The target is a hemoglobin from Gammaproteobacteria. The site is a mostly helical surface with adjoining loops, where hydrophobic side chains lie among charged and polar ones.

Target sequence: MGKYESPYLALGSDGIKALVDHFYDLMDNAPKYKALREMHAVDLSSVRGKLTDYLIGWMGGPQIYLEKYGSVCMTGPHESFRIGTKERDLWVACMYESMESMDVDDEVQLMLRKPLARLADAVRNTH

Starting design, a 64-residue minibinder: LRTKKQRKEKFDKFLKKREKAVKAIIKAHGNKMSNEEIFELASQFFLQYMEENPKEYVESMKQE

A model of the two together, with the target as the first chain:
């Protein structure tokens, strides 16, 4: 089998952490993601860790999020804020830009594009 | 409501079922599926699991 049987094998835990860190840096700094940023708390440190742990398991790595939180759903505690189609689309665009700016291997980006869009849509629908 | 342990056991069973289903589909395609196609398939099974197991309570995540 090739080395990239999963995105986790391609990126590793450190690569996924870097991807998430860059994703939130883009959200924090780019005007086009302002609406997405405004849905988040001032301090992003908690959500950085949670999303990193979640994506590690989702991409084929160890189930760290499940071990910590007892669930595979990112909507653990119910929240009153709304995730609409606009916010989904911004989330996906920000994640794609993070992969592109980090020069993630094109094969890995292709591997992740559709699954990330479907994941974001599923989180919206469970709202 | 299920306990945290019961939810983990249920997900672990799902992971085993998904592995078997993915391997069977790869074999049916003559072992010629790309890694992109394989991960897309695995991610679709994950979404099916979420749809069939909506919102599980996580008591250990209570603050206060």

All structures and effects described here are predictions from a structural model, plausible but untested by experiment. Each mutant is made from the template, meaning the best design so far, and compared with it. Mutations are always in the binder.

## Mutant 1: F39Y

F39Y adds a hydroxyl to Phe39 in helix 2. The starting design has no reliable placement on the target, so its residues have no contacts to cite. Introducing F39Y lowers the predicted affinity. The mutant isn't placed reliably either, which leaves the cause open.

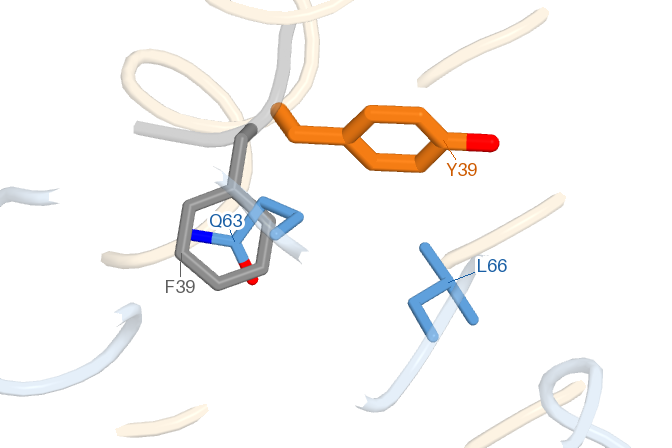
F39Y near target Gln63 and Leu66, with the old side chain in gray, the new one in orange and target residues in blue. Here and below, any dashes link polar atoms that lie close in one sampled model; the text counts only contacts that most of the models share.

## Mutant 2: M50T/N53F/K55L

In helix 2, Met50 becomes a smaller threonine, while Asn53 and Lys55 turn hydrophobic. Honestly, this mutant looks like a step backward in the model. There is still no dependable interface to explain why.

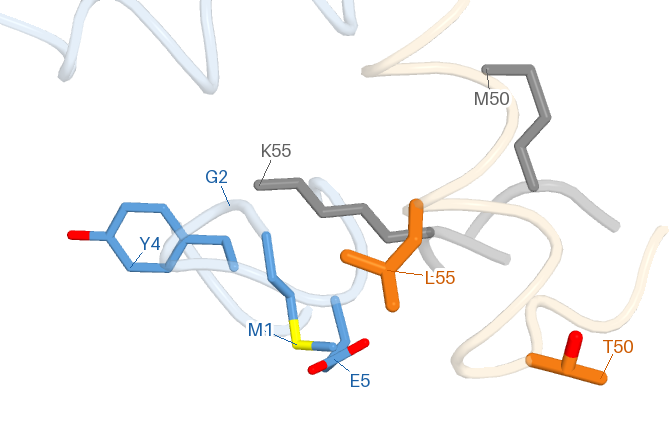
K55L and M50T with target Met1, Gly2, Tyr4 and Glu5.

## Mutant 3: F39I/E40M/L47R

Helix 2 loses the ring of Phe39 and the charge of Glu40, and Leu47 becomes positively charged. Predicted affinity after these mutations: reduced. The binding mode remains unresolved.

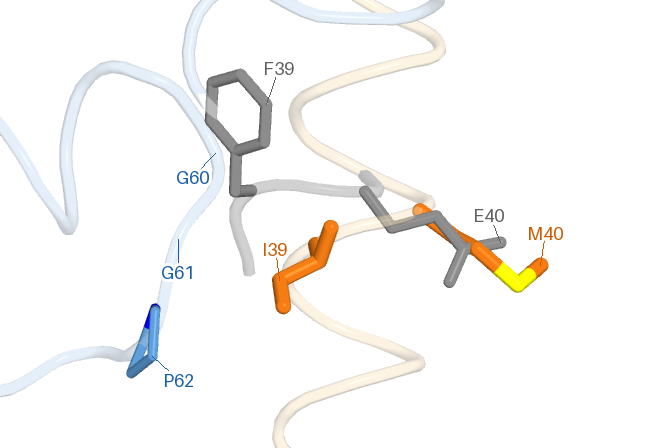
F39I and E40M with target Gly60, Gly61 and Pro62.

## Mutant 4: Q44Y/N53L/V58L

Gln44, Asn53 and Val58 in helix 2 give way to a tyrosine and two leucines. Going by the prediction, this probably leaves the binder holding the target less tightly. The added hydrophobic surface produces no convincing complex.

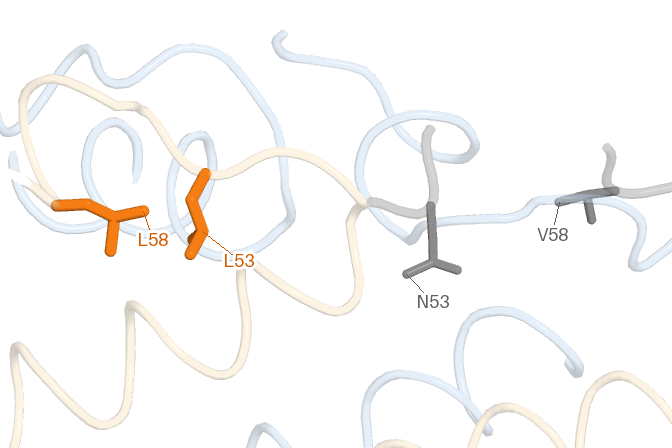
V58L and N53L, with no target residue close enough to draw.

## Mutant 5: K8I/D12Y/Q44D

Lys8 and Asp12 in helix 1 lose their charges, and Gln44 in helix 2 becomes acidic. This variant is predicted to gain a great deal of affinity, and it becomes the template.

The binder now has a defined position. Its Ile8 rests against target Leu66 and Glu67, while its Tyr12 lies on target Gln63 and Leu66 and hydrogen-bonds to Glu67. Binder Asp44 forms a salt bridge with target Arg118. Anchoring both helices plausibly settles the complex, though no single mutation can take the credit.

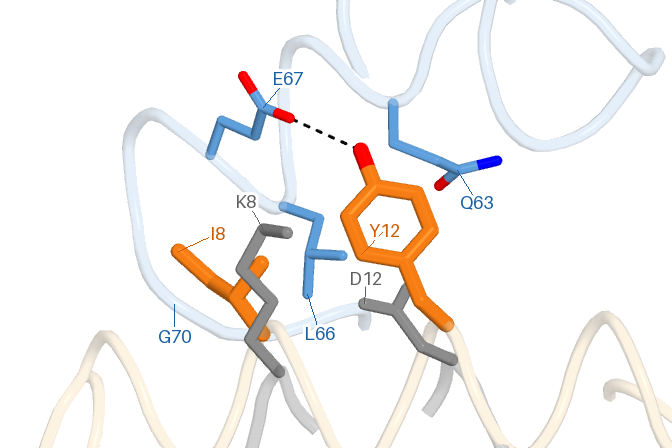
K8I and D12Y with target Gln63, Leu66, Glu67 and Gly70.

## Mutant 6: N35H

N35H replaces Asn35 in helix 2, which hydrogen-bonds to the backbone of target Tyr4 and sits against Tyr4 and Glu5. Introducing histidine sharply lowers the predicted affinity. The model can no longer place the binder reliably, perhaps because a ring cannot reproduce the small amide's fit against the backbone.

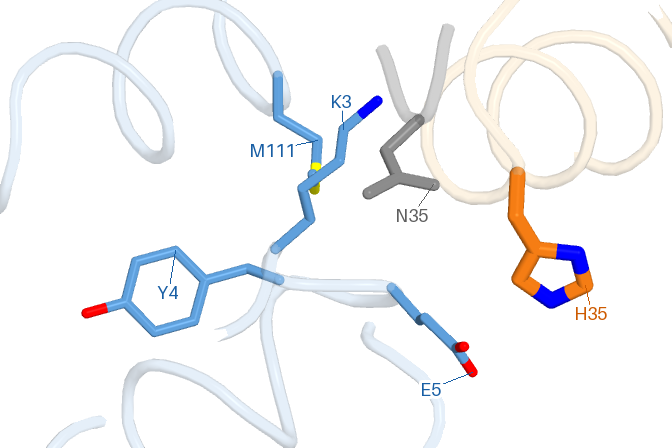
N35H with target Lys3, Tyr4, Glu5 and Met111.

## Mutant 7: L15K

L15K puts a charge on helix 1 where Leu15 leans against target Gln63. Honestly, the modelled result looks like a step backward. The lysine only grazes Gln63, although binder Phe39 picks up a contact with target Leu112. Leucine's compact, nonpolar branch probably covers Gln63 better than a flexible chain that favors water.

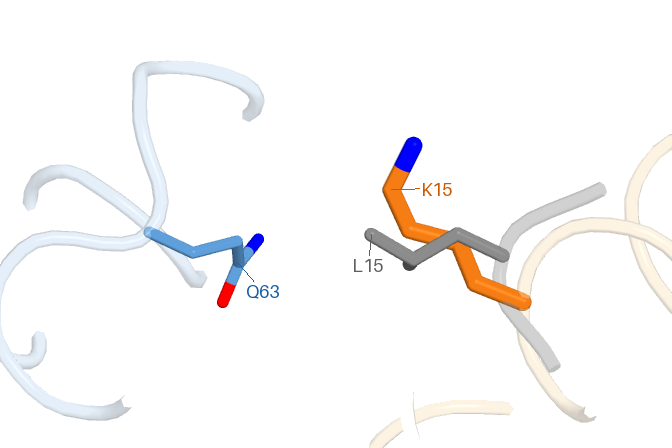
L15K with target Gln63.

## Mutant 8: N35Y

N35Y swaps Asn35, the binder's hydrogen-bond partner for the target Tyr4 backbone, for a large aromatic. Computed affinity after N35Y: greatly reduced. As with histidine, the defined binding mode disappears, suggesting that rings fit poorly here even when they can hydrogen-bond.

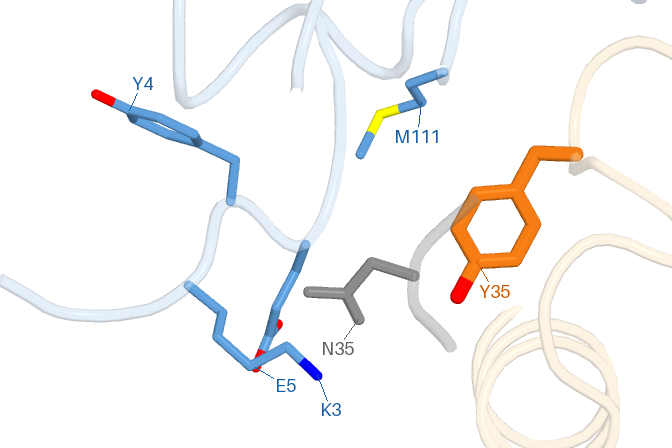
N35Y with target Lys3, Tyr4, Glu5 and Met111.

## Mutant 9: S43A/F46V/M50Y

These mutations all fall in helix 2. Ser43 contacts target Pro115, Phe46 nestles against target Tyr54, Trp58 and Val72, and Met50 brushes target Tyr54 and Cys73. The set is expected to leave the binder holding on far less tightly. No trustworthy complex remains. Valine may be too short to replace the aromatic packing, but the other two mutations could also contribute.

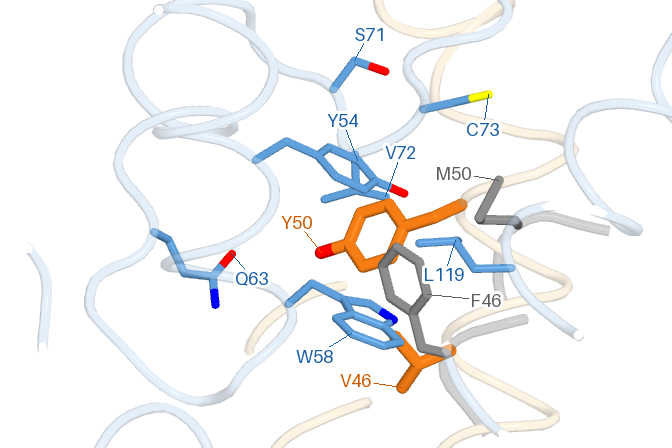
M50Y and F46V with target residues including Tyr54, Trp58, Val72 and Cys73.

## Mutant 10: K4Y/S43I/E64M

Lys4 in helix 1 hydrogen-bonds to the backbone of target Glu67 and Lys68 and touches Gly70. Binder Ser43 meets target Pro115, and the binder's terminal Glu64 skims target Tyr69. The K4Y/S43I/E64M variant is predicted to lose much of its affinity. Its placement becomes uncertain, possibly through lost backbone hydrogen bonds or isoleucine crowding Pro115.

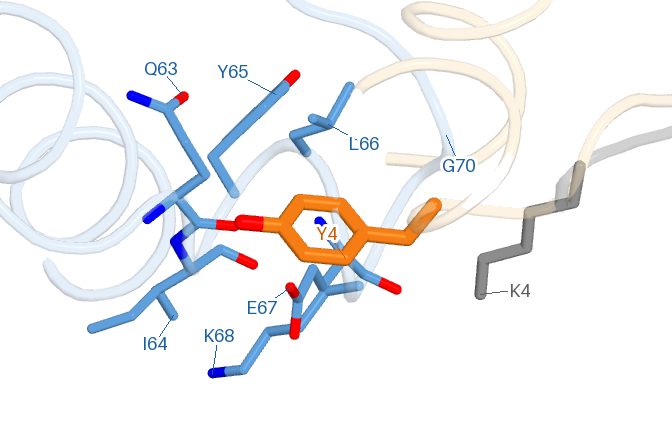
K4Y with target residues including Leu66, Glu67, Lys68 and Gly70.

## Mutant 11: N35H/Y57D/S60D

Histidine again replaces Asn35 beside target Tyr4. Further along helix 2, aspartates replace Tyr57, which lies on target Cys73, Thr75 and Pro77, and Ser60, which lightly touches target Tyr69, Gly70 and Ser71. Introducing all three lowers the predicted affinity steeply. The binder has no settled position. N35H did that alone, so this says little about the aspartates.

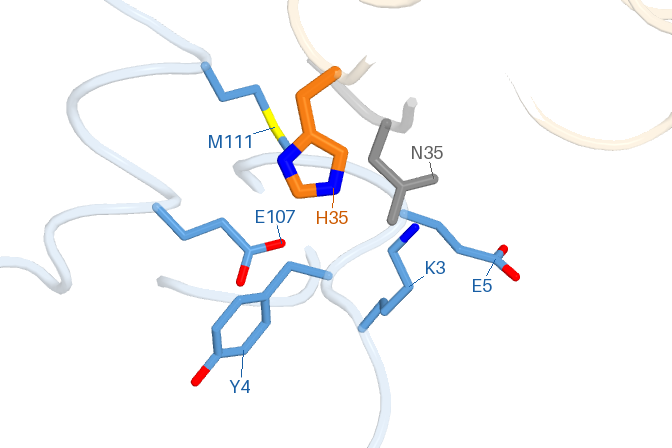
N35H with target Lys3, Tyr4, Glu5, Glu107 and Met111.

## Mutant 12: F39Y/S60E/E64F

Binder Phe39 sits in a hydrophobic patch formed by target Pro7, Trp58, Met59, Met111 and Pro115, whereas Ser60 and Glu64 make only glancing contacts around target Tyr69. Honestly, mutating all three looks like a big step backward in the prediction. The complex is no longer well defined. Burying a hydroxyl in that patch is a likely cost, consistent with F39Y in the starting design, though it isn't isolated here.

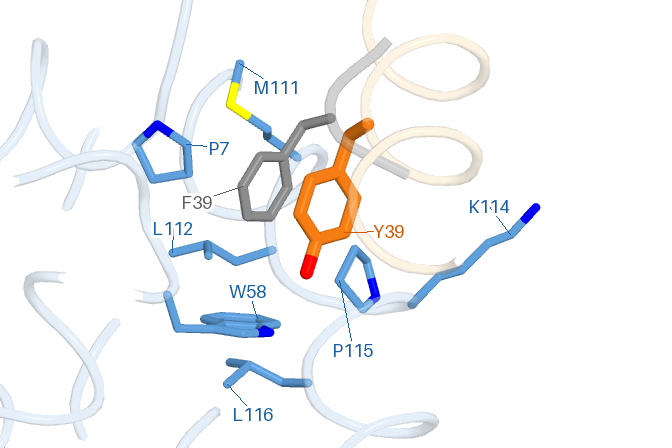
F39Y with target residues including Pro7, Trp58, Met111 and Pro115.

## Mutant 13: P54A

P54A replaces Pro54, a helix 2 residue with no consistent target contact. Predicted affinity after P54A: improved, so this becomes the template. Ala54 only just reaches target Cys73, which hardly explains the gain. Proline lacks the backbone NH needed for helical hydrogen bonding, so alanine more likely helps by regularizing the helix.

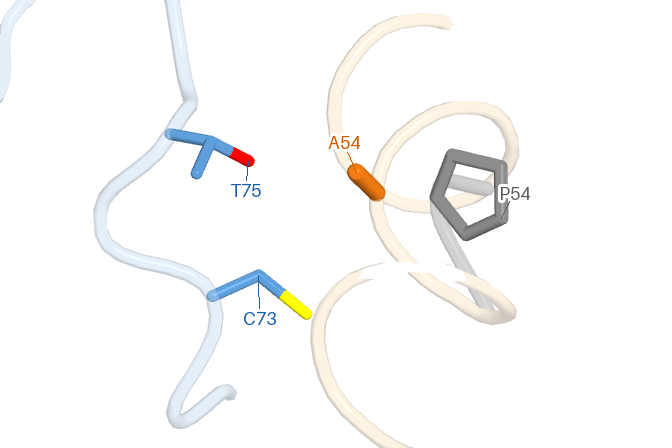
P54A with target Cys73 and Thr75.

## Mutant 14: I8Y/E36F/F39M

Aromatics replace Ile8, which contacts target Leu66, Glu67 and Gly70, and Glu36, which rests on target Leu110 and Met111 from helix 2. Methionine replaces Phe39 in the hydrophobic patch. By the model's account, this probably leaves binding far weaker. No clear arrangement survives. Losing the rigid ring at position 39 could be responsible, as could the added bulk at 8 or 36.

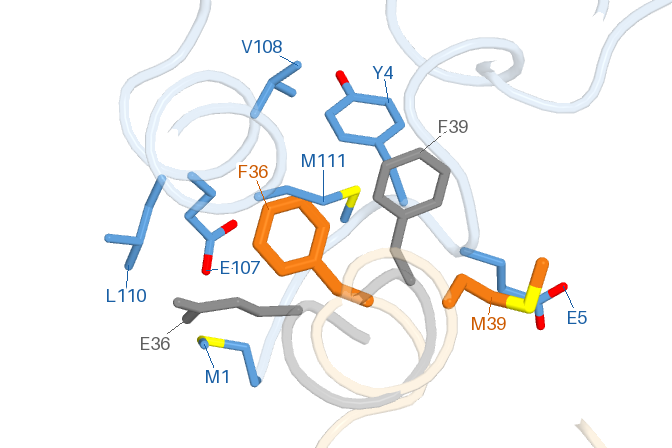
F39M and E36F with target residues including Tyr4, Glu107, Leu110 and Met111.

## Mutant 15: K4M/L15V/Y57S

In the template, Lys4 hydrogen-bonds to the backbone of target Lys68 and touches Gly70, Leu15 covers target Gln63, and Tyr57 lies on target Ser71 and Cys73. The K4M/L15V/Y57S variant is expected to lose affinity.

Binder Met4 lies along target Lys68, Tyr69 and Gly70 without the hydrogen bond. Val15 and Ser57 make no lasting contact, and binder Ile8 loses touch with target Gly70. Several small losses probably add up.

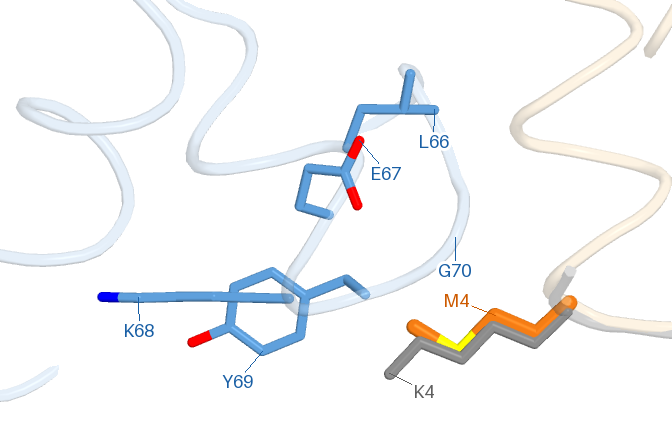
K4M with target Leu66 through Gly70.

## Mutant 16: I8K/N35D/Y57D

Lysine replaces Ile8, which sits against target Leu66, Glu67 and Gly70. Aspartates replace Asn35, hydrogen-bonded to the target Tyr4 backbone, and Tyr57, resting on target Ser71 and Cys73. Introducing these mutations raises the predicted affinity, and all three are kept.

Binder Lys8 still lies against target Leu66 and Glu67 and adds a salt bridge to Glu67. Binder Asp35 hydrogen-bonds to the backbone of target Lys3 and Tyr4 and contacts Gly2, Tyr4 and Met111, though it sits near the like charge of target Glu107. Binder Asp57 retains both of the tyrosine's contacts and hydrogen-bonds to target Ser71, while binder Ala54 settles onto target Cys73. The gain probably comes from adding polar bonds while keeping most of the packing, but each mutation's share is unknown.

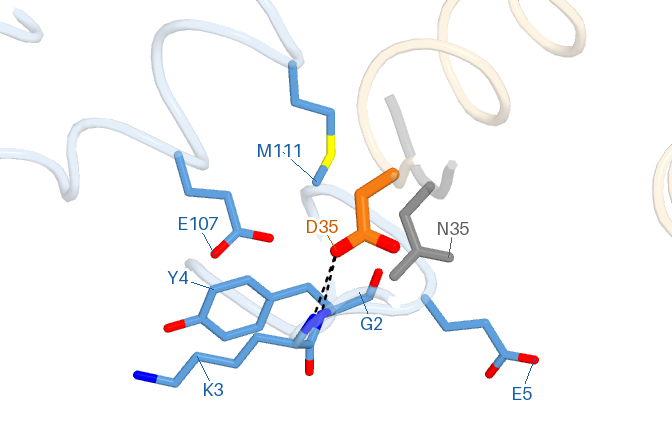
N35D with target Gly2, Lys3, Tyr4, Glu5, Glu107 and Met111.

## What this target wants

The best design overall is mutant 16, which carries D12Y/N35D/Q44D/P54A/Y57D relative to the start and is predicted to bind far more tightly. Position 8 is back to its original lysine.

Final sequence: LRTKKQRKEKFYKFLKKREKAVKAIIKAHGNKMSDEEIFELASDFFLQYMEENAKEDVESMKQE

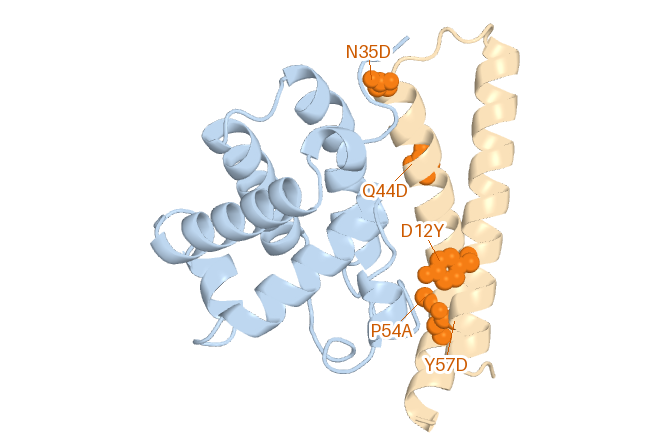
The final complex, with the target in pale blue, the binder in pale orange and side chains that differ from the start as orange spheres.

The predictions favor a hydrophobic center on helix 2, with binder Phe39 in the patch around target Trp58 and Met111, Phe46 against target Trp58 and Val72, and Leu47 on target Arg118 and Leu119. Beside them, the small Ser43 meets target Pro115, and the acidic Glu40 and Asp44 both pair with target Arg118.

On helix 1, they favor Phe11, Tyr12 and Leu15 covering the area around target Gln63 and Leu66. Binder Lys4 and Arg7 donate hydrogen bonds to the target backbone, and position 8 takes isoleucine or lysine against target Leu66 and Glu67. Toward the ends of helix 2, they favor a short hydrogen-bonding asparagine or aspartate at 35, alanine over proline at 54, and an aspartate or tyrosine at 57 that reaches target Ser71 and Cys73.

The clearest things to avoid are rings at binder position 35, lysine at 15 and tyrosine at 39. Other replacements for Phe39, and changes to Lys4, Ser43 or Phe46, also look unfavorable in the model, though that evidence comes only from combined mutations.